# Tuning a helical minibinder against a STAS/SEC14 domain protein

The target is a STAS/SEC14 domain-containing protein from Archangiaceae. Its binding site spans helices, strands and loops, with hydrophobic surface bordered by charged side chains.

Target sequence: MDPDSPSPGSRDGSPPDSTLFDDSRWPLLVLRLPGNLSTPEHLACLDAFAAYLQRGERFVMLVDLSRVGMVPLDQRWRQVEWFEKHERALLKCVQGTAVLLTSPLVQLSLSAILHFIRFYPPLATFADLAGAEAWAARRMHEVGLTQLQDPR

The starting design, a 91-residue minibinder, meets this site with two helices.

Starting sequence: MSARDRRHLMVLYFMLAFWFIHLMQTLDAIAKNGDGDDGEEEIAETIKEYLEEFTEIFERFLRRYRRRRRAGGDDDEDDEDEDEDEDEEDD

Backbone model:
């Protein structure tokens, strides 16, 4: 462990912080990002997201970026490369993305762009959690996904 | 433009949406922290850095697109036809 695995533990012994991903309302997948991530935390977050894609199920995301500030260059490029690598899985699995942004400037700027450009899968921005959740629930209904009482 | 090309283009748009979000969040943070000449210079450098990233994201998309066309030679209508080599792993 210690020599070769800086965060060994069980598979989730030192998991990606569970406050980052919340799958308790699957097929709604919630991701809450803190203001900053260390390199290992960022890698763990991307690995966890890849694991959700590997399930092969369709889902809707709610991404809370409200605490995120400046994102370091290396993390931005790692994210781009990750999207490039997982392009097909993202298009097949993610049925929509609600983005929570508390900065009025950021939220309104992106909302204006989204008024003229329709993304596939759909992407929408929100200033409050309740709006984001309502949109995600509606989107799940539109694509035939229901929030089952988690029988899994 | 083929259906496969449209799907790739939509993922490019998704990546650029997050590029734009990161840019705007960074500019908002700079505006809240700084006043005066240091803030203006930091904004200018940030915009330059993000424009360089935009260009590279787009160039990487074009290189992937050209490589797939050259390797495949034809467009299948099937979704799983696109770039079966590296992105999906690991088949």
């Amino acid at each position: 462990m210690d020599p070769d695995s800086p965060s060994p533990g069980s598979r989730d012994g030192s998991p990606p912080d569970s406050t980052l991903f919340d799958d308790s309302r699957w097929p709604l997948l919630v991701l809450r990002l803190p203001g900053n991530l260390s390199t290992p935390e960022h890698l763990a977050c991307l690995d966890a997201f890849a694991a959700y894609l590997q399930r092969g199920e369709r889902f809707v995301m709610l991404v809370d970026l409200s605490r995120v500030g400046m994102v370091p260059l290396d993390q931005r490029w790692r994210q781009v490369e990750w999207f490039e690598k997982h392009e097909r899985a993202l298009l097949k699995c993610v049925q929509g993305t609600a983005v929570l942004l508390t900065s009025p400037l950021v939220q309104l700027s992106l909302s204006a762009i989204l008024h003229f450009i329709r993304f596939y899968p759909p992407l929408a921005t929100f200033a409050d959690l309740a709006g984001a959740e309502a949109w995600a629930a509606r989107r799940m209904h539109e694509v035939g996904l229901t929030q089952l009482q988690d029988p899994r | 433009m083929s259906a496969r090309d449209r799907r790739h283009l939509m993922v490019l748009y998704f990546m650029l949406a997050f590029w734009f979000i990161h840019l705007m969040q960074t500019l908002d943070a700079i505006a809240k922290n700084g006043d005066g000449d240091d803030g203006e210079e930091e904004i200018a450098e940030t915009i330059k850095e993000y424009l360089e990233e935009f260009t590279e994201i787009f160039e990487r998309f074009l290189r992937r697109y050209r490589r797939r066309r050259r390797a495949g030679g034809d467009d299948d209508e099937d979704d799983e036809d696109e770039d079966e080599d590296e992105d999906e792993e690991d088949d």

All structures and binding effects here are computed; none come from measurements. Each step mutates the template, the best design so far. Mutated residues belong to the binder, and their contact partners to the target.

## Step 1: Thr26Gly/Arg60Val

Problem: Thr26, on the first helix, rests against target Met70. Arg60, on the second, touches Trp77 and forms a salt bridge with Glu84. Is binding impaired by Thr26Gly/Arg60Val?

Solution: Yes, the prediction is weaker binding. Gly26 only grazes the target, Val60 loses contact, and binder Arg64's bridge to Glu87 also goes. Lost packing and charge pairing probably both matter.

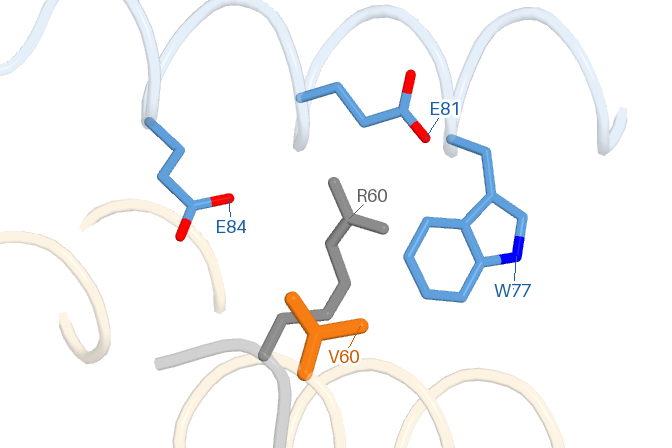
Arg60Val near target Trp77, Glu81 and Glu84, with the old side chain gray, the new one orange and target residues blue. Dashes in these pictures mark polar contacts in a single prediction; the description keeps to bonds found in a majority of the models.

## Step 2: Phe18Met/Glu56Met/Glu84Leu

Problem: Phe18 contacts target Phe83 and Glu56 contacts Trp77, while the binder's own Glu84 sits in a loop off the interface. Any binding penalty from these mutations?

Solution: Yes, a predicted penalty. Both methionines keep the old partners and Leu84 finds none, so the contacts offer no clear explanation.

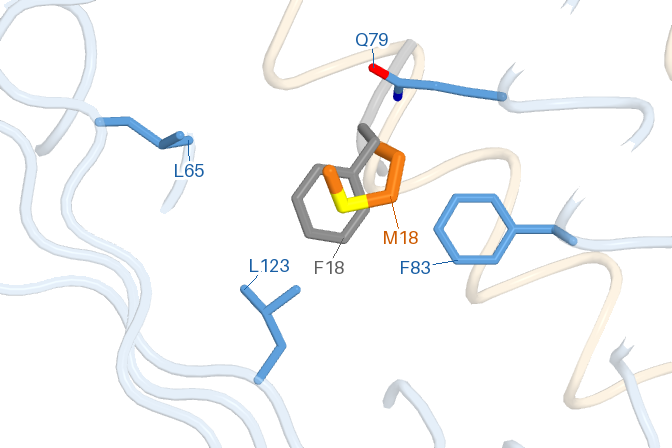
Phe18Met near target Leu65, Phe83 and Leu123.

## Step 3: Phe18Ile/Arg64Ala/Glu80Gln

Problem: Phe18 meets target Phe83, Arg64 touches Glu84 and pairs with Glu87, and binder Glu80 has no stable partner. Does this trio reduce binding?

Solution: Yes, it reduces modelled binding. Ile18 still reaches Phe83, but Ala64 gives up both acidic partners, a plausible cost even though binder Arg60 gains a bridge to Glu81.

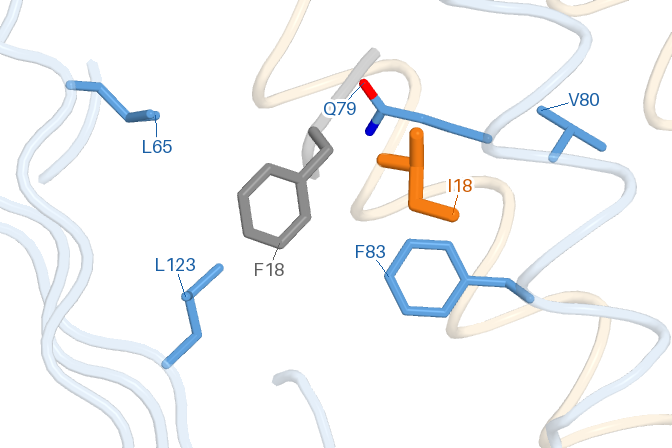
Phe18Ile near target Val80, Phe83 and Leu123.

## Step 4: His22Tyr/Glu56Trp

Problem: His22 lies against target Val71 and Arg76 and hydrogen-bonds to Gln79. Glu56 touches Trp77. Is binding impaired by His22Tyr/Glu56Trp?

Solution: Not at all; predicted binding is enhanced, and this becomes the template. Tyr22 keeps the old contacts and packs more fully against Gln79, while Trp56 covers both Trp77 and Val80. The larger rings probably bury more surface, though their contributions cannot be separated.

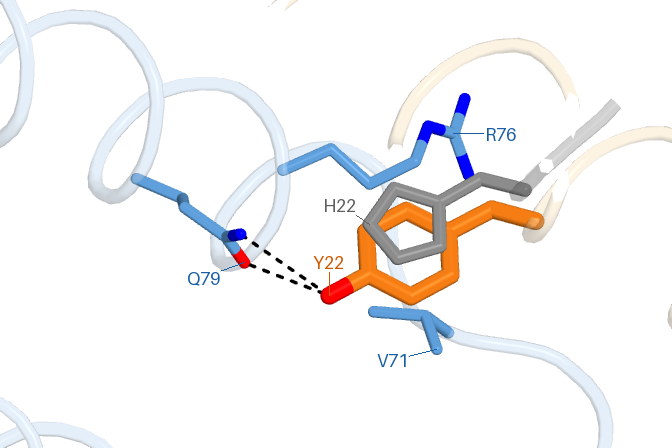
His22Tyr beside target Val71, Arg76 and Gln79.

## Step 5: Tyr22Gln/Trp56Glu

Problem: Tyr22 engages target Val71, Arg76 and Gln79, and Trp56 covers Trp77 and Val80. Any binding penalty from Tyr22Gln/Trp56Glu?

Solution: Yes, a large predicted penalty. Gln22 merely brushes Arg76 and Gln79, and Glu56 loses Val80. Flexible polar side chains seem poor substitutes for this pair of rings.

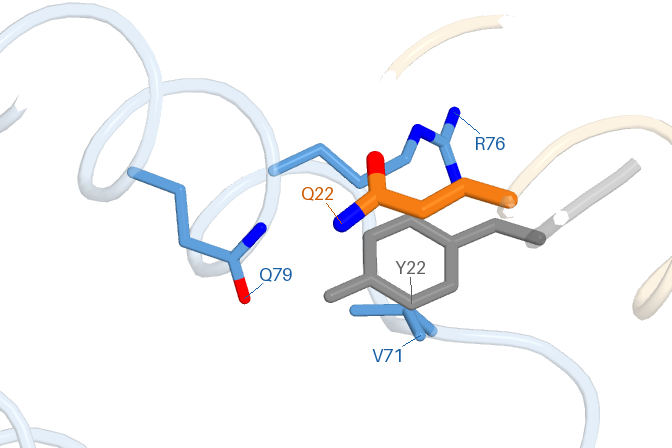
Tyr22Gln beside target Val71, Arg76 and Gln79.

## Step 6: Tyr13Glu/Phe14Tyr/Ala29Tyr

Problem: In the template, Tyr13 contacts target Leu114, Ile117 and Leu123, Phe14 contacts Pro121 and Leu123, and Ala29 skims Met70. Do these mutations reduce binding?

Solution: No, they increase computed binding, and all three carry forward. Tyr14 adds packing against Phe83, Thr97 and Phe119, and hydrogen-bonds to Thr97 and the Pro121 and Pro122 backbone. Tyr29 covers Gly69 and Met70, while Glu13 touches only Phe119. The added contacts likely outweigh those lost.

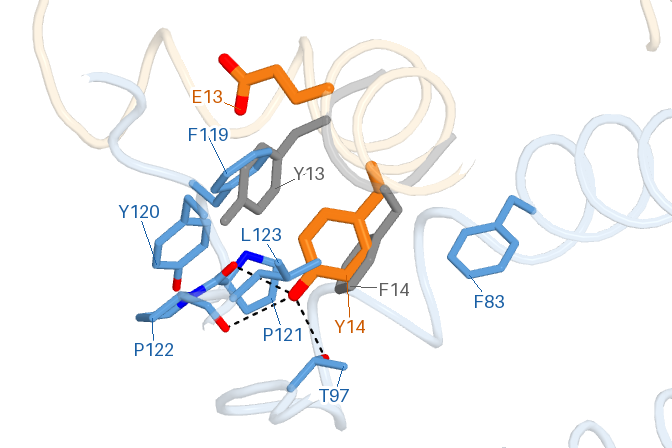
Phe14Tyr and Tyr13Glu near target Thr97, Phe119, Pro121 and Leu123.

## Step 7: Gln25Ala/Trp56Tyr/Arg60Ser

Problem: Gln25 hydrogen-bonds to the target backbone at Leu65, Val68 and Thr102. Trp56 covers Trp77 and Val80, and Arg60 pairs with Glu84. Is binding impaired by these substitutions?

Solution: Yes, severely, in the prediction. Ala25 cannot replace those bonds, Tyr56 loses contact, and Ser60 trades a salt bridge for a hydrogen bond. Any of these could contribute.

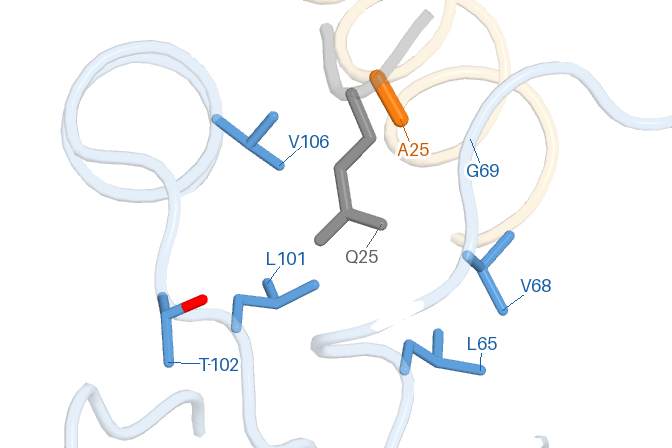
Gln25Ala near target Leu65, Val68 and Thr102.

## Step 8: Arg7Leu/Tyr22Val

Problem: Arg7 leans on target Tyr120, and Tyr22 spans Val71, Arg76 and Gln79. Any binding penalty from Arg7Leu/Tyr22Val?

Solution: Yes, a heavy predicted penalty. Leu7 shifts to Arg88 and Leu91, and Val22 retains only Val71. Valine is probably too short for this spot, and its side chain cannot hydrogen-bond to Gln79.

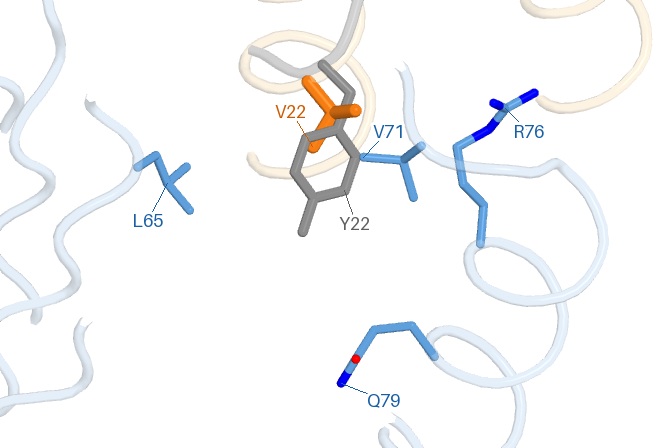
Tyr22Val near target Val71, Arg76 and Gln79.

## Step 9: Tyr14Val/Tyr50Trp/Arg60Leu

Problem: Tyr14 fills the pocket between target Phe83, Thr97, Phe119 and Leu123. Tyr50 hydrogen-bonds to Arg76, and Arg60 pairs with Glu84. Does this combination reduce binding?

Solution: Yes, modelled binding falls sharply. Val14 and Leu60 hardly reach the target, Trp50 touches Arg76 without the hydrogen bond, and binder Glu49 loses its bridge to Arg76. The damage is likely shared between both helices.

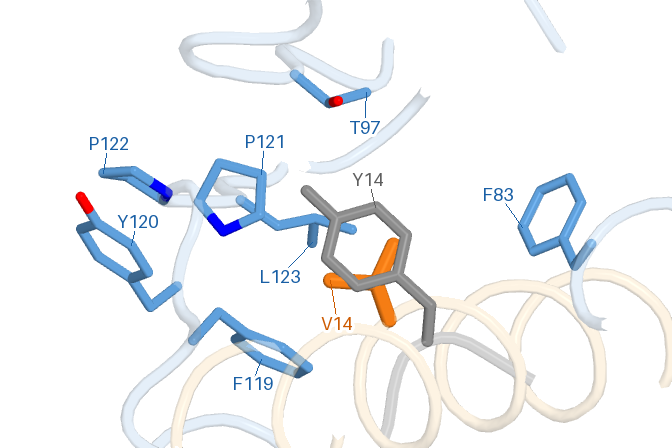
Tyr14Val near target Phe83, Thr97 and Phe119.

## Step 10: Tyr14Ile/Tyr22Gln/Glu53Met

Problem: Tyr14 occupies its pocket, Tyr22 hydrogen-bonds to target Gln79, and Glu53 forms a salt bridge with Arg76. Is binding impaired by replacing all three?

Solution: Yes, predicted binding is greatly impaired. Ile14 keeps only Phe119, Gln22 makes glancing contacts, and Met53 packs against Arg76 and Trp77 with no charge to offer. Binder Tyr50 also loses its bond to Arg76, so a weakened grip on that arginine may contribute.

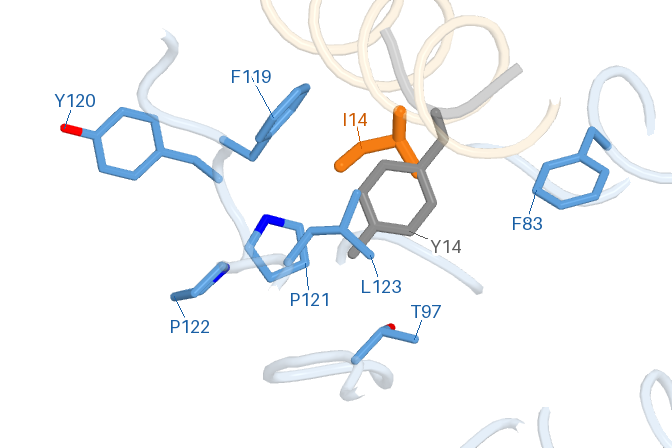
Tyr14Ile near target Thr97, Phe119 and Leu123.

## Step 11: Arg6Phe/Tyr14Leu/Thr26Val

Problem: Arg6 and Thr26 hydrogen-bond to the target backbone at Arg118 and Gly69 respectively, and Tyr14 bonds to Thr97, Pro121 and Pro122. Any binding penalty from these mutations?

Solution: Yes, a large computed penalty. Phe6 loses contact, Leu14 touches only Phe83, and Val26 keeps just its packing against Met70. Removing hydrogen bonds at three places, with no new partners, is the likely cause.

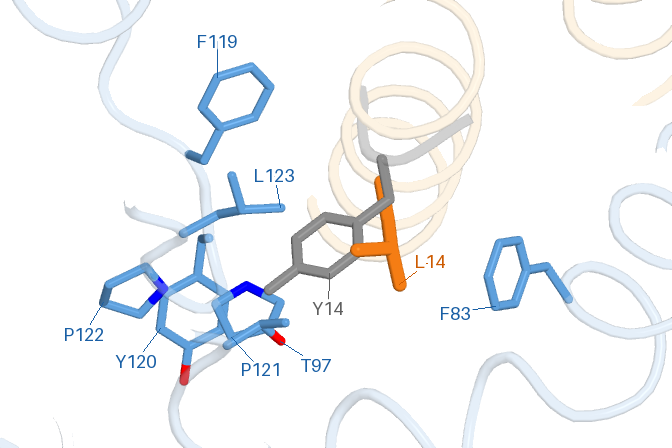
Tyr14Leu near target Phe83, Thr97 and Pro121.

## Step 12: Tyr14Phe/Lys32Tyr/Glu80Lys

Problem: Tyr14 both packs and hydrogen-bonds in its pocket, Lys32 grazes target Ser103, and binder Glu80 is off the interface. Does this set reduce binding?

Solution: Yes, it reduces predicted binding. Phe14 retains only packing against Thr97, and the other two find no partner. The hydroxyl may help seat an aromatic ring here.

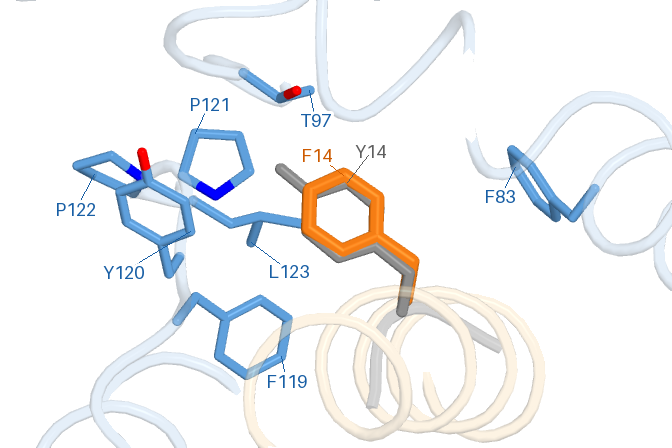
Tyr14Phe near target Thr97, Pro121 and Pro122.

## Step 13: Met15Phe/Glu42Thr/Asp79Glu

Problem: Met15 lies against target Gln79, Val80 and Phe83. Glu42 brushes Met70, and binder Asp79 is in a loop with no stable contact. Is binding impaired by these mutations?

Solution: Yes, it is impaired in the model. Phe15 meets Val80, Phe83 and Glu84, while the other two make no lasting contact. Binder Val11 and Tyr14 both lose Phe83, suggesting that the rigid ring crowds its neighbors.

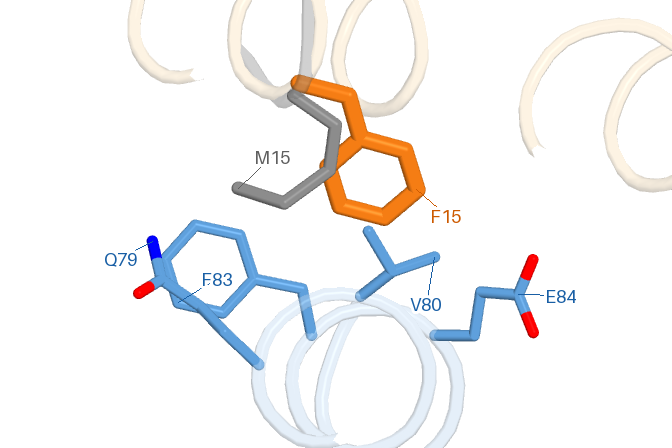
Met15Phe beside target Val80, Phe83 and Glu84.

## Step 14: Ala17Glu/Asp79Asn

Problem: Ala17 sits against target Phe119, and binder Asp79 has no partner. Any binding penalty from Ala17Glu/Asp79Asn?

Solution: Yes, a predicted penalty. Asn79 stays unengaged. Glu17 reaches Phe119 and Leu123, but puts a charge among hydrophobic residues, probably an unfavorable trade. Binder Tyr14 also loses several contacts.

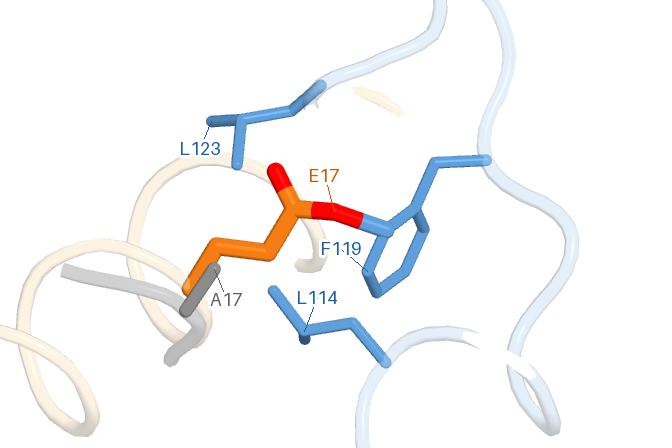
Ala17Glu near target Leu114, Phe119 and Leu123.

## Step 15: Ile21Trp/Tyr50Ala

Problem: Ile21 nestles against target Val99 and Leu110, and Tyr50 hydrogen-bonds to Arg76. Does Ile21Trp/Tyr50Ala reduce binding?

Solution: Yes, computed binding drops. Trp21 moves toward Leu65, Val68, Val71 and Leu101, and binder Gln25 loses its bond to Leu65. Ala50 no longer reaches Arg76. Either crowding or that missing contact could be responsible.

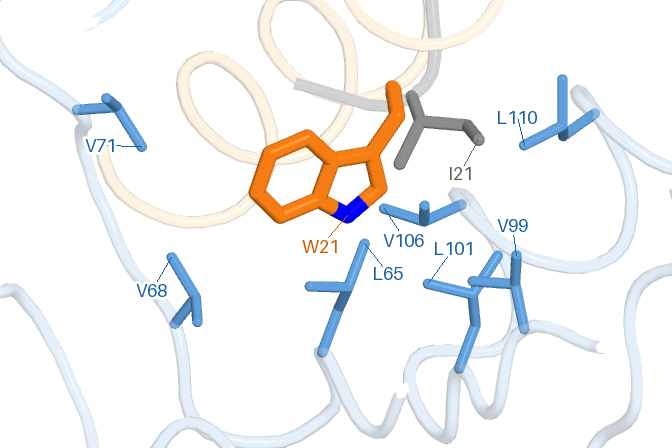
Ile21Trp among target Leu65, Val71, Val99 and Leu110.

## Step 16: Arg6Phe/Ile57Val/Glu80Leu

Problem: Arg6 bonds to the backbone of target Arg118, Ile57 touches target Val80, and binder Glu80 has no partner. Is binding impaired by these substitutions?

Solution: Yes, predicted binding is impaired. Val57 keeps its contact, while Phe6 and Leu80 make none that last. The lost backbone hydrogen bond is the most visible explanation.

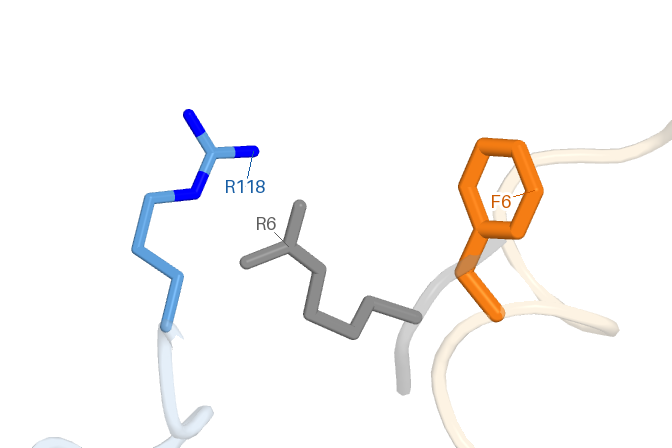
Arg6Phe near target Arg118.

## Step 17: Val11Met/Tyr14Ile/Asp79Ala

Problem: Val11 touches target Phe83 and Glu87, Tyr14 holds its hydrogen-bond network, and binder Asp79 is off the interface. Any binding penalty from these mutations?

Solution: None; it's a predicted bonus, and all three are kept. Met11 extends to Leu90 and Leu91, Ile14 packs against Phe119 and Leu123, and Ala79 stays unengaged. Binder His8 also regains a hydrogen bond to Glu87. Tyr14 is therefore replaceable: methionine's longer reach may compensate, and step 10's loss may owe more to its other mutations.

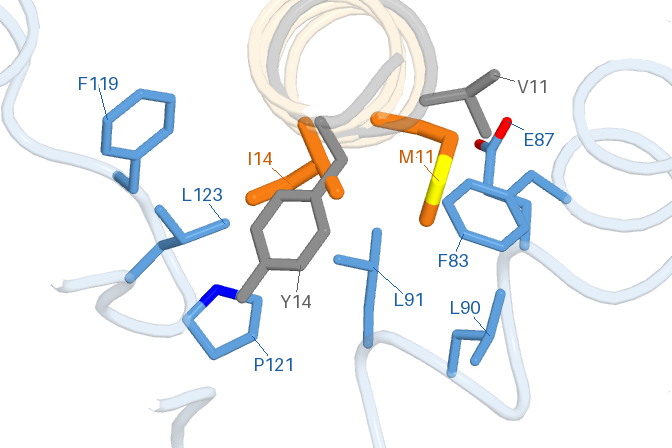
Tyr14Ile and Val11Met near target Phe83, Leu90, Leu91, Phe119 and Leu123.

## The final design

The best design comes from step 17 and is predicted to bind far better than the start, with a confidently modelled interface. It carries Val11Met/Tyr13Glu/Phe14Ile/His22Tyr/Ala29Tyr/Glu56Trp/Asp79Ala.

Final sequence: MSARDRRHLMMLEIMLAFWFIYLMQTLDYIAKNGDGDDGEEEIAETIKEYLEEFTWIFERFLRRYRRRRRAGGDDDEDAEDEDEDEDEEDD

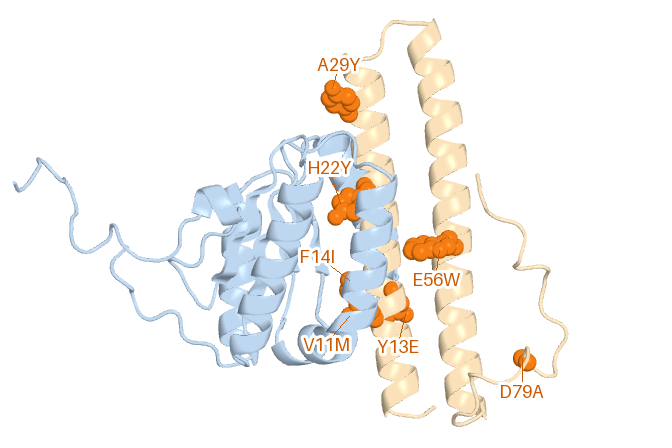
The final complex, with the target pale blue, the binder pale orange and side chains that differ from the start as orange spheres.

## What this target wants

The predictions favor a hydrophobic face on the binder's first helix: Met11, Met15 and Phe18 around target Phe83, a small Ala17 against Phe119, and Ile21 against Val99 and Leu110. Binder position 14 accepts tyrosine, or isoleucine in the company of Met11. Further along, the predictions favor Tyr22 against target Val71, Arg76 and Gln79, Tyr29 over Met70, and hydrogen bonds to the target backbone from Gln25 and Thr26.

On the second helix, they favor Trp56 over target Trp77 and Val80, and complementary polar groups: Glu49, Tyr50 and Glu53 around target Arg76, with Arg60 and Arg64 facing Glu84 and Glu87.

Every mutation came with others, so individual effects remain inferences. Still, the predictions argue against smaller side chains at binder position 22, bulky rings at 15 and 21, a charge at 17, and giving up hydrogen bonds or salt bridges without better packing in return.